# Substitutions at a nanobody interface with an Eggerthellaceae cofactor biosynthesis protein

The binder covers a surface of strands, helices and loops, where nonpolar side chains lie beside acidic ones. The target is a dinitrogenase iron-molybdenum cofactor biosynthesis protein from Eggerthellaceae, or possibly one domain of it.

Target sequence: MRIAVASDDLNVSTNVGRCTSYMCYTVDRGVITQCQNFPNPCLPPVSTAALLHNLGVDLLLSYSLDESVRRVLQEGGVEVVTGVTGTARGAVESYLAHWLLDGEALESEGEAPEELG

Starting nanobody: QVQLQESGGGLVQAGDSLRLSCAASGRITRANAMGWFRQAPGKEREFVAASHFFDKYADSVKGRFTISRNNAKNTVYLQMNSLKPEDTAVYYCVAMSPFRFSPGSAESRYSYWGQGTQVTVSS

Structure prediction before any mutation:
Amino acid sequence: MRIAVASDDLNVSTNVGRCTSYMCYTVDRGVITQCQNFPNPCLPPVSTAALLHNLGVDLLLSYSLDESVRRVLQEGGVEVVTGVTGTARGAVESYLAHWLLDGEALESEGEAPEELG
Amino acid sequence: QVQLQESGGGLVQAGDSLRLSCAASGRITRANAMGWFRQAPGKEREFVAASHFFDKYADSVKGRFTISRNNAKNTVYLQMNSLKPEDTAVYYCVAMSPFRFSPGSAESRYSYWGQGTQVTVSS
């Protein structure tokens, strides 16, 4: 499974459409095994979904995203998590750790705000 | 909208095996956690198992139950071996809507619920 972060340098970008790059983390059995950086060509949402899908991305971590863009990405096979801040790698590790620990043990160390789904 | 359809419930004897299936329709991707909760009569709903980046199990079913997933069909399965009378419950298929950093096993993280399928284990 592969997780992408909309990134500026090594940090989560404030705007996924205008981020510098996608930092793509390959995850195997809850552990990051590879990281690749892909410059953002700044495409429209449908084309961005196709790009991320062709990169094997299943999940995009971002600071913010319009709901209409999220739906386009989801229809293209890419789920999106918003409200993500901090370093790109730290965001991925925090997401994986919340899955492992059911979220409770990491609230004091996590940087993600809660969101009702 | 997402709809979840369970199948495979029934009446079995202690020590038997049973396989539950749940098919998802609508906007579910392989990045959405899918899994199972159960509720015994007079008890609160409890987490059973979920599949996402890796599989998670409640301690009470670990080693006896196996979750698996066919992402091409958006279908999750629960193989229940060595069934016990205490496994008697309504089993609910669940799917997680995307949450920031909270994809865990808590009931509140799952926005989509099936209608449930009865599993009854007699001694």
């Amino acid at each position: 499974m592969r997780i992408a972060v909309a990134s500026d340098d090594l940090n989560v970008s404030t705007n996924v459409g205008r981020c510098t790059s996608y930092m793509c983390y390959t995850v195997d059995r809850g552990v990051i095994t590879q990281c690749q950086n892909f410059p953002n060509p700044c495409l429209p949402p449908v084309s961005t979904a196709a790009l991320l899908h062709n990169l094997g991305v299943d999940l995009l971590l971002s600071y913010s995203l319009d709901e209409s863009v999220r739906r386009v990405l989801q229809e293209g096979g890419v789920e999106v998590v918003t409200g993500v801040t901090g370093t790109a790698r730290g965001a991925v590790e925090s997401y994986l750790a919340h899955w492992l620990l059911d979220g409770e043990a990491l609230e004091s160390e996590g940087e993600a705000p809660e969101e009702l789904g | 909208q997402v709809q979840l359809q369970e199948s495979g419930g029934g009446l079995v004897q202690a020590g038997d095996s049973l396989r539950l299936s749940c098919a998802a329709s609508g906007r579910i991707t392989r990045a959405n956690a899918m899994g199972w909760f159960r509720q015994a009569p007079g008890k609160e709903r409890e987490f059973v198992a979920a599949s996402h980046f890796f599989d998670k199990y409640a301690d009470s079913v670990k080693g006896r139950f196996t979750i698996s997933r066919n992402n091409a069909k958006n279908t999750v399965y629960l193989q229940m071996n060595s069934l016990k009378p205490e496994d008697t419950a309504v089993y609910y298929c669940v799917a997680m809507s995307p949450f920031r950093f909270s994809p865990g096993s808590a009931e509140s993280r799952y926005s989509y619920w099936g209608q449930g399928t009865q599993v009854t284990v007699s001694s």

Numbering is sequential along each chain and follows no antibody scheme. Structures and outcomes alike are in silico predictions, not measurements. Each mutant is built on the incumbent, the best design so far, and its substitutions carry forward only if it outperforms that design.

## CDR2 and CDR3 around target W99

With A50W, R100H and P103A, the binder is predicted to bind the target less readily. In the incumbent, A50 of CDR2 rests against target W99, while in CDR3, R100 grazes target V81 and P103 grazes target H98 and W99. The mutant cannot be placed reliably. A bulky indole at position 50 may crowd W99, but that substitution is not tested alone.

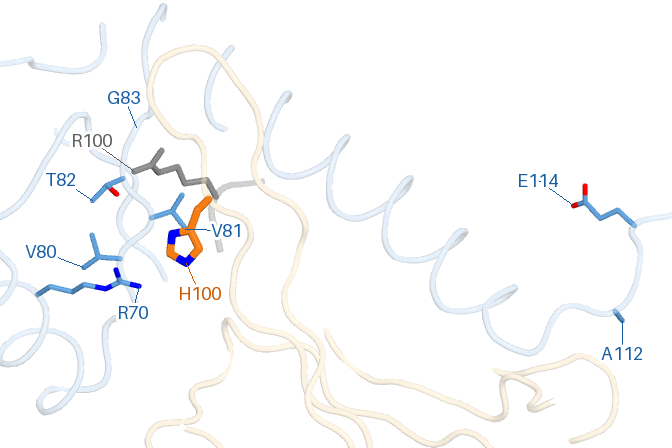
Binder R100H near target V80, V81 and T82, with the old side chain gray, the new one orange and target residues blue. Only one of the repeated predictions is pictured each time, with dashes for its possible hydrogen bonds; the discussion ignores those that don't recur across predictions.

The binder bearing K56G, S102T and S111G is predicted to engage the target less tightly than the incumbent does, and its position is uncertain. K56 of CDR2 lies against target W99, hydrogen-bonds to its backbone and forms a salt bridge with target D102. Glycine can do none of this, which makes it the likeliest cause, since the two CDR3 serines make little or no contact.

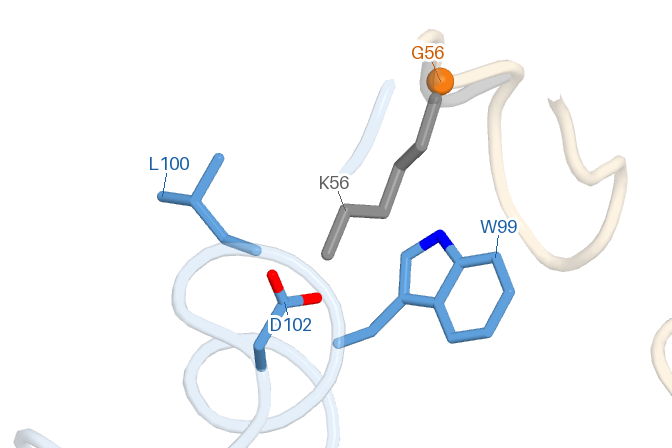
Binder K56G, laid onto the earlier pose, with target W99, L100 and D102.

The G104D/Y110G mutant loses predicted affinity. Both CDR3 residues only skim target W99 in the incumbent, and no dependable structure emerges for the mutant. The contacts explain little, although exchanging glycines in and out of a loop could change its shape.

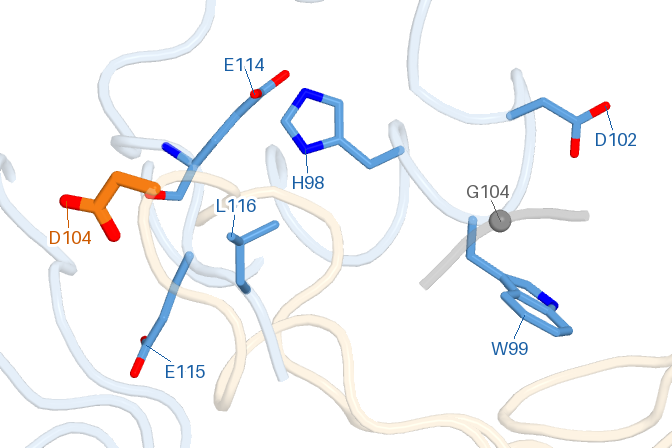
Binder G104D, laid onto the earlier pose, with target H98, W99 and D102.

## The CDR2 tip and its neighbors

Given F54L and F99D, the binder is expected to bind more readily, and this mutant becomes the incumbent. F54 lay against target G30, W99 and L100; the leucine meets target R29 and keeps the backbone hydrogen bond to W99. Binder F53 trades target I3 and L59 for G30 and W99, and binder H52 reaches target M1. In CDR3, D99 remains peripheral, near target V81. The smaller leucine may let CDR2 settle differently, but credit cannot be divided between the substitutions.

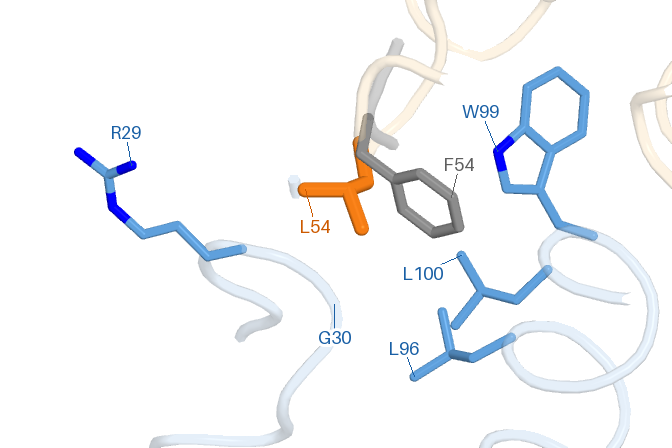
Binder F54L among target R29, G30, W99 and L100.

The binder bearing F53W and Y110F is predicted to engage far less tightly than the incumbent, with no trustworthy placement. F53 sits against target G30, L96 and W99, whereas binder Y110 merely brushes W99. The larger tryptophan plausibly overfills the space around position 53.

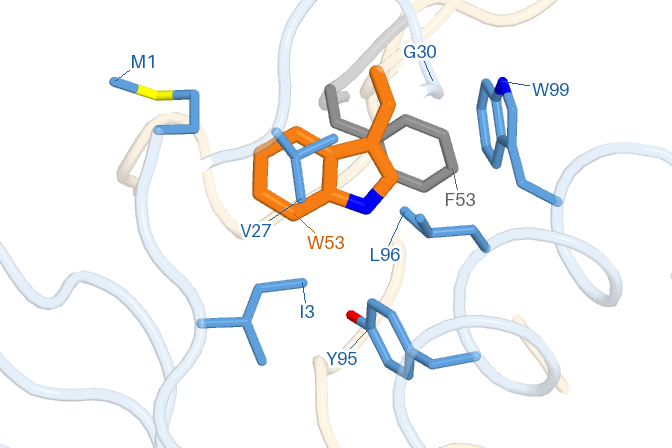
Binder F53W among target M1, G30, Y95, L96 and W99.

The F53W/L54W/P98K mutant suffers a large loss of predicted affinity, and its docking is unresolved. It enlarges both residues at the CDR2 tip and replaces a CDR3 proline that contacts target L59 and E79. Lysine could in principle pair with E79, but nothing here shows that it does. The recurrence of F53W adds to the suspicion of crowding.

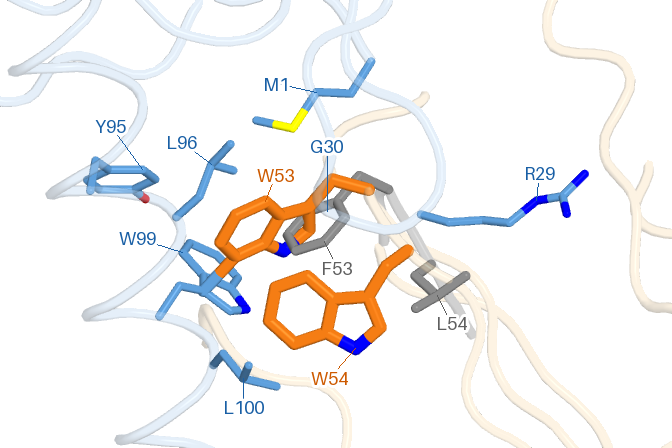
Binder F53W and L54W with target R29, G30, L96 and W99.

With S51P, F53Y and Y110L, predicted binding falls sharply and the complex is poorly defined. Tyrosine adds a hydroxyl to a ring that faces largely nonpolar target residues. Binder S51 and Y110 make only glancing contact with target W99, but proline at 51 could distort CDR2, so the tyrosine need not be responsible.

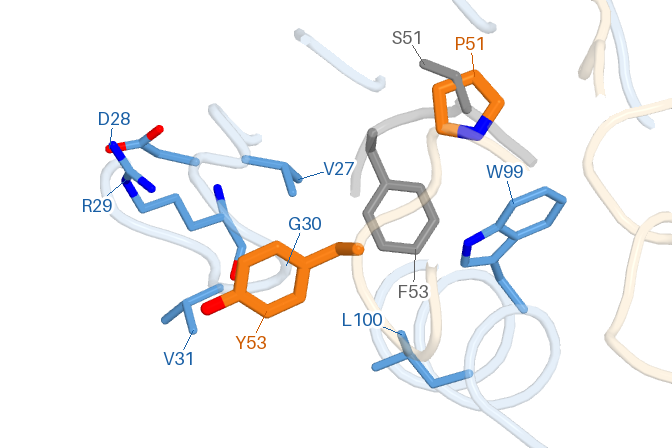
Binder F53Y and S51P, laid onto the earlier pose, with target G30, W99 and L100.

## Contacts across the three loops

The binder bearing A31P and F101Y is modelled to engage far less tightly than the incumbent and finds no reliable orientation. A31 of CDR1 lies against target D58 and E79, and F101 of CDR3 against target H98. Proline removes a backbone NH and restricts the loop, while tyrosine adds a polar tip; this mutant cannot separate their effects.

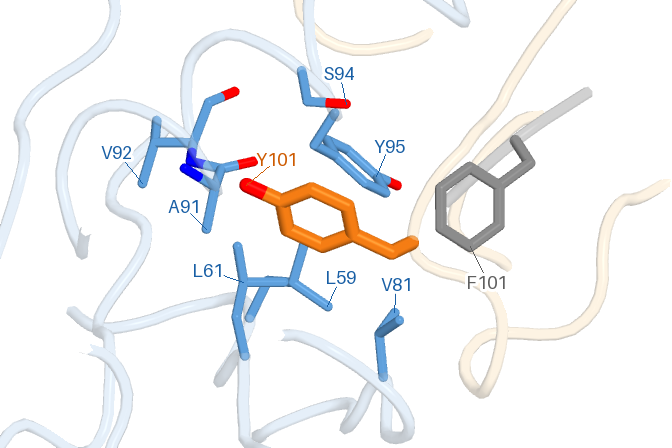
Binder F101Y, laid onto the earlier pose, with target V81, S94 and Y95.

The K56F/S102Q mutant loses predicted affinity, and its placement is doubtful. In the incumbent, K56 hydrogen-bonds to the backbone of target W99, L100 and L101 and pairs with target D102, while binder S102 is marginal. Phenylalanine, like glycine earlier, offers neither a charge nor a side-chain donor, which suggests that this site needs the amino group.

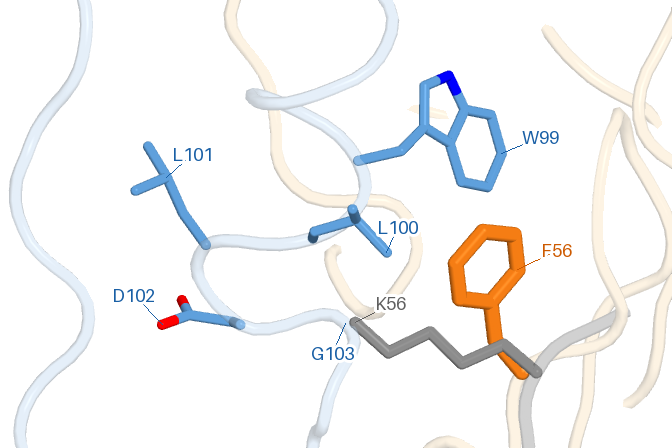
Binder K56F with target W99, L100, L101 and D102.

With F53V, R100T and F101Y, the binder is predicted to bind more readily, and all three substitutions carry forward. V53 keeps contact with target L96 and W99, meets M1, and makes a main-chain hydrogen bond with G30, perhaps because a smaller side chain allows a closer approach. Binder Y101 touches target Y95 as well as H98, and binder H52 also gains Y95; T100 stays peripheral. Binder K56 loses its hydrogen bond to target W99, and binder M96 its contact there. No substitution is isolated, but F101Y is tolerated here, which points to A31P in the earlier pairing.

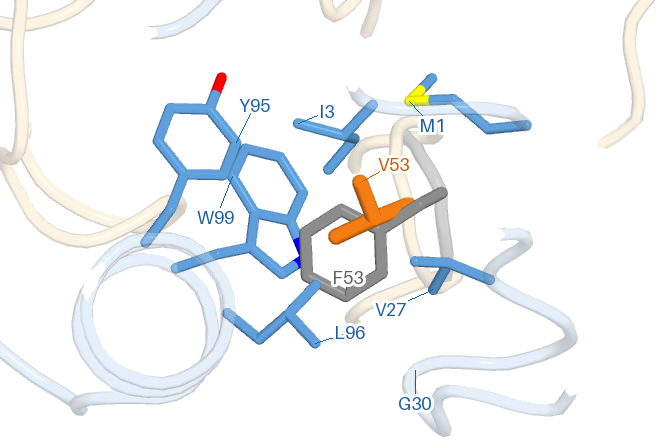
Binder F53V among target M1, G30, Y95, L96 and W99.

The binder bearing R30H and K56R is expected to engage far less tightly than the new incumbent, and no credible complex results. R30 of CDR1 forms a salt bridge with target D58, which a shorter, mostly neutral histidine is unlikely to sustain. Arginine at 56 keeps the charge but may fit the backbone of target L100 and L101 less well than lysine. Either change could account for the loss.

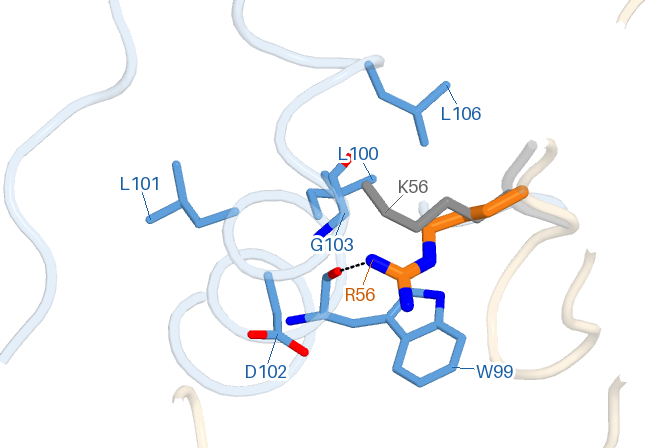
Binder K56R with target L100, L101 and D102.

## The CDR3 loop and the CDR1 edge

The P103S/A106I/R109K mutant shows a large drop in predicted affinity. Binder P103 lay against target L101, G103 and L106, whereas serine makes no lasting contact. The binder shifts: I106 and K109 reach target D102, the lysine through a salt bridge, and R27 and K56 hydrogen-bond to the backbone of target E75 and W99, respectively. However, K56 loses its hydrogen bonds to target L100 and L101, and binder G104 its main-chain bond to W99. The new contacts apparently fail to compensate.

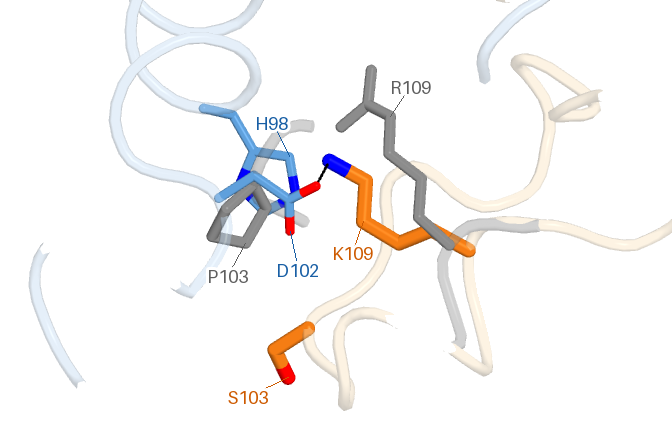
Binder P103S and R109K with target H98 and D102, the old binder laid onto the new pose.

With N32L, P103L and S108M, the binder is predicted to bind about as before, so the incumbent stays. Leucine at 32 gives up the asparagine's hydrogen bond to target E79, but the binder shifts and its T29 supplies one. Binder L103 meets target H98, framework F37 meets target L106, and position 108 remains off the interface. The K56 and G104 hydrogen bonds lost in the previous mutant are lost here too, so their absence alone does not explain that drop.

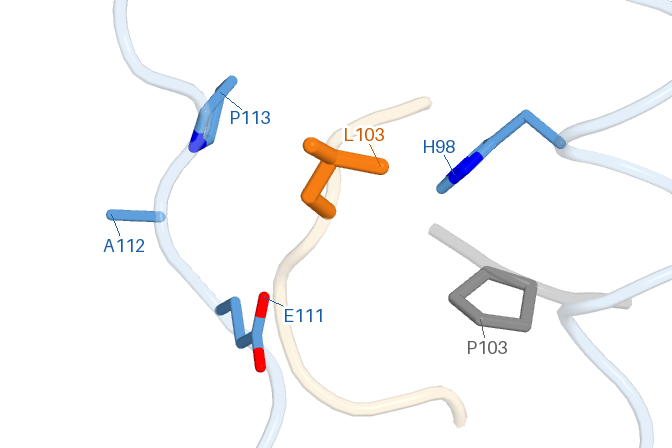
Binder P103L with target H98, E111, A112 and P113, the old binder laid onto the new pose.

The binder bearing R27Y and G104V is modelled to engage far less tightly than the incumbent. Y27 rests on target E75, which the arginine only skimmed, but removes a positive charge near acidic residues. V104 presses against target W99, where glycine made a main-chain hydrogen bond. The binder shifts, its K56 and P103 lose their contacts with target L101, and its S105 loses a hydrogen bond to target G103. As with G104D, a side chain at 104 may disturb the loop, though neither is tested alone.

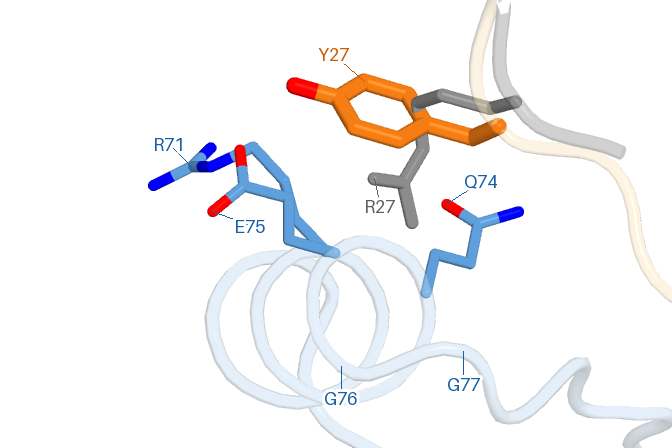
Binder R27Y with target Q74, E75 and G76.

## The CDR3 base and the face of CDR2

The S97R/R109K mutant gains predicted affinity and becomes the incumbent. Binder S97 had no stable contact, whereas arginine reaches target E79 and forms a salt bridge. K109 leaves the interface, which R109 only grazed. Binder V53, K56 and M96 also gain contact with target Y95, L100 and W99, respectively. The new charge pair is the most plausible source of the gain, although R109K may contribute indirectly.

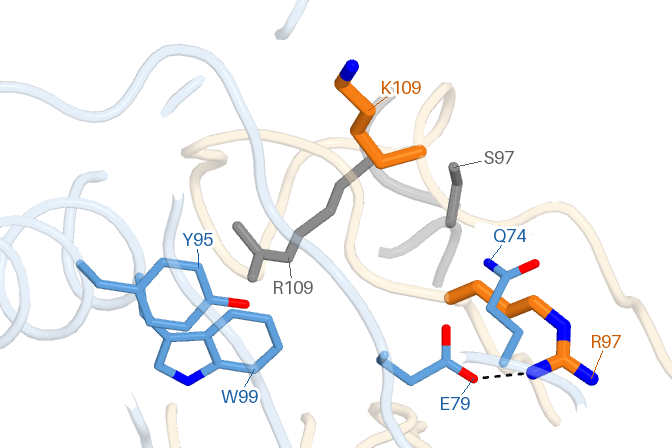
Binder S97R and R109K with target E79, Y95 and W99.

With A50M and V53N, the binder is predicted to bind far less readily, and its position is unsettled. Asparagine puts a polar amide where valine lay against target M1, Y95, L96 and W99. Methionine, like the earlier tryptophan, adds bulk where A50 meets W99. Both are plausible causes.

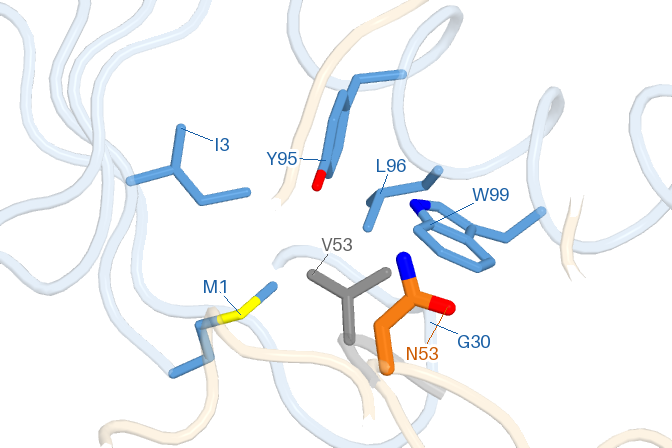
Binder V53N among target M1, Y95, L96 and W99.

## The whole interface

The best design carries F53V, F54L, S97R, F99D, R100T, F101Y and R109K. Its predicted binding is far better than that of the starting nanobody, and its interface is modelled with moderate confidence.

Final sequence: QVQLQESGGGLVQAGDSLRLSCAASGRITRANAMGWFRQAPGKEREFVAASHVLDKYADSVKGRFTISRNNAKNTVYLQMNSLKPEDTAVYYCVAMRPDTYSPGSAESKYSYWGQGTQVTVSS

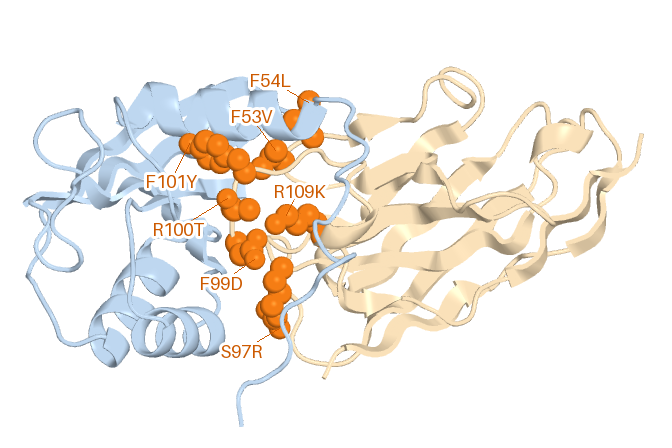
The final complex, with the target pale blue, the binder pale orange and side chains that differ from the start as orange spheres.

The predictions favor a binder that surrounds target W99 and the adjoining M1, Y95 and L96 with compact side chains: alanine at 33 and 50, valine at 53 and leucine at 54. Binder H52 hydrogen-bonds to target Y95, and an aromatic Y101 covers target V81, V84, S94, Y95 and H98. Around this core they favor positive charges matched to the target's acids, with R30 at D58, R97 at E79 and K56 at D102, where the lysine also bonds to the target backbone. Glycine at 104 suits a main-chain hydrogen bond to W99.

The predictions disfavor bulk at binder position 50, larger aromatics or a polar amide at 53, proline at 31 or 51, a side chain at 104, and replacement of R30 or K56. Because every mutant combines substitutions, each of these preferences remains an inference.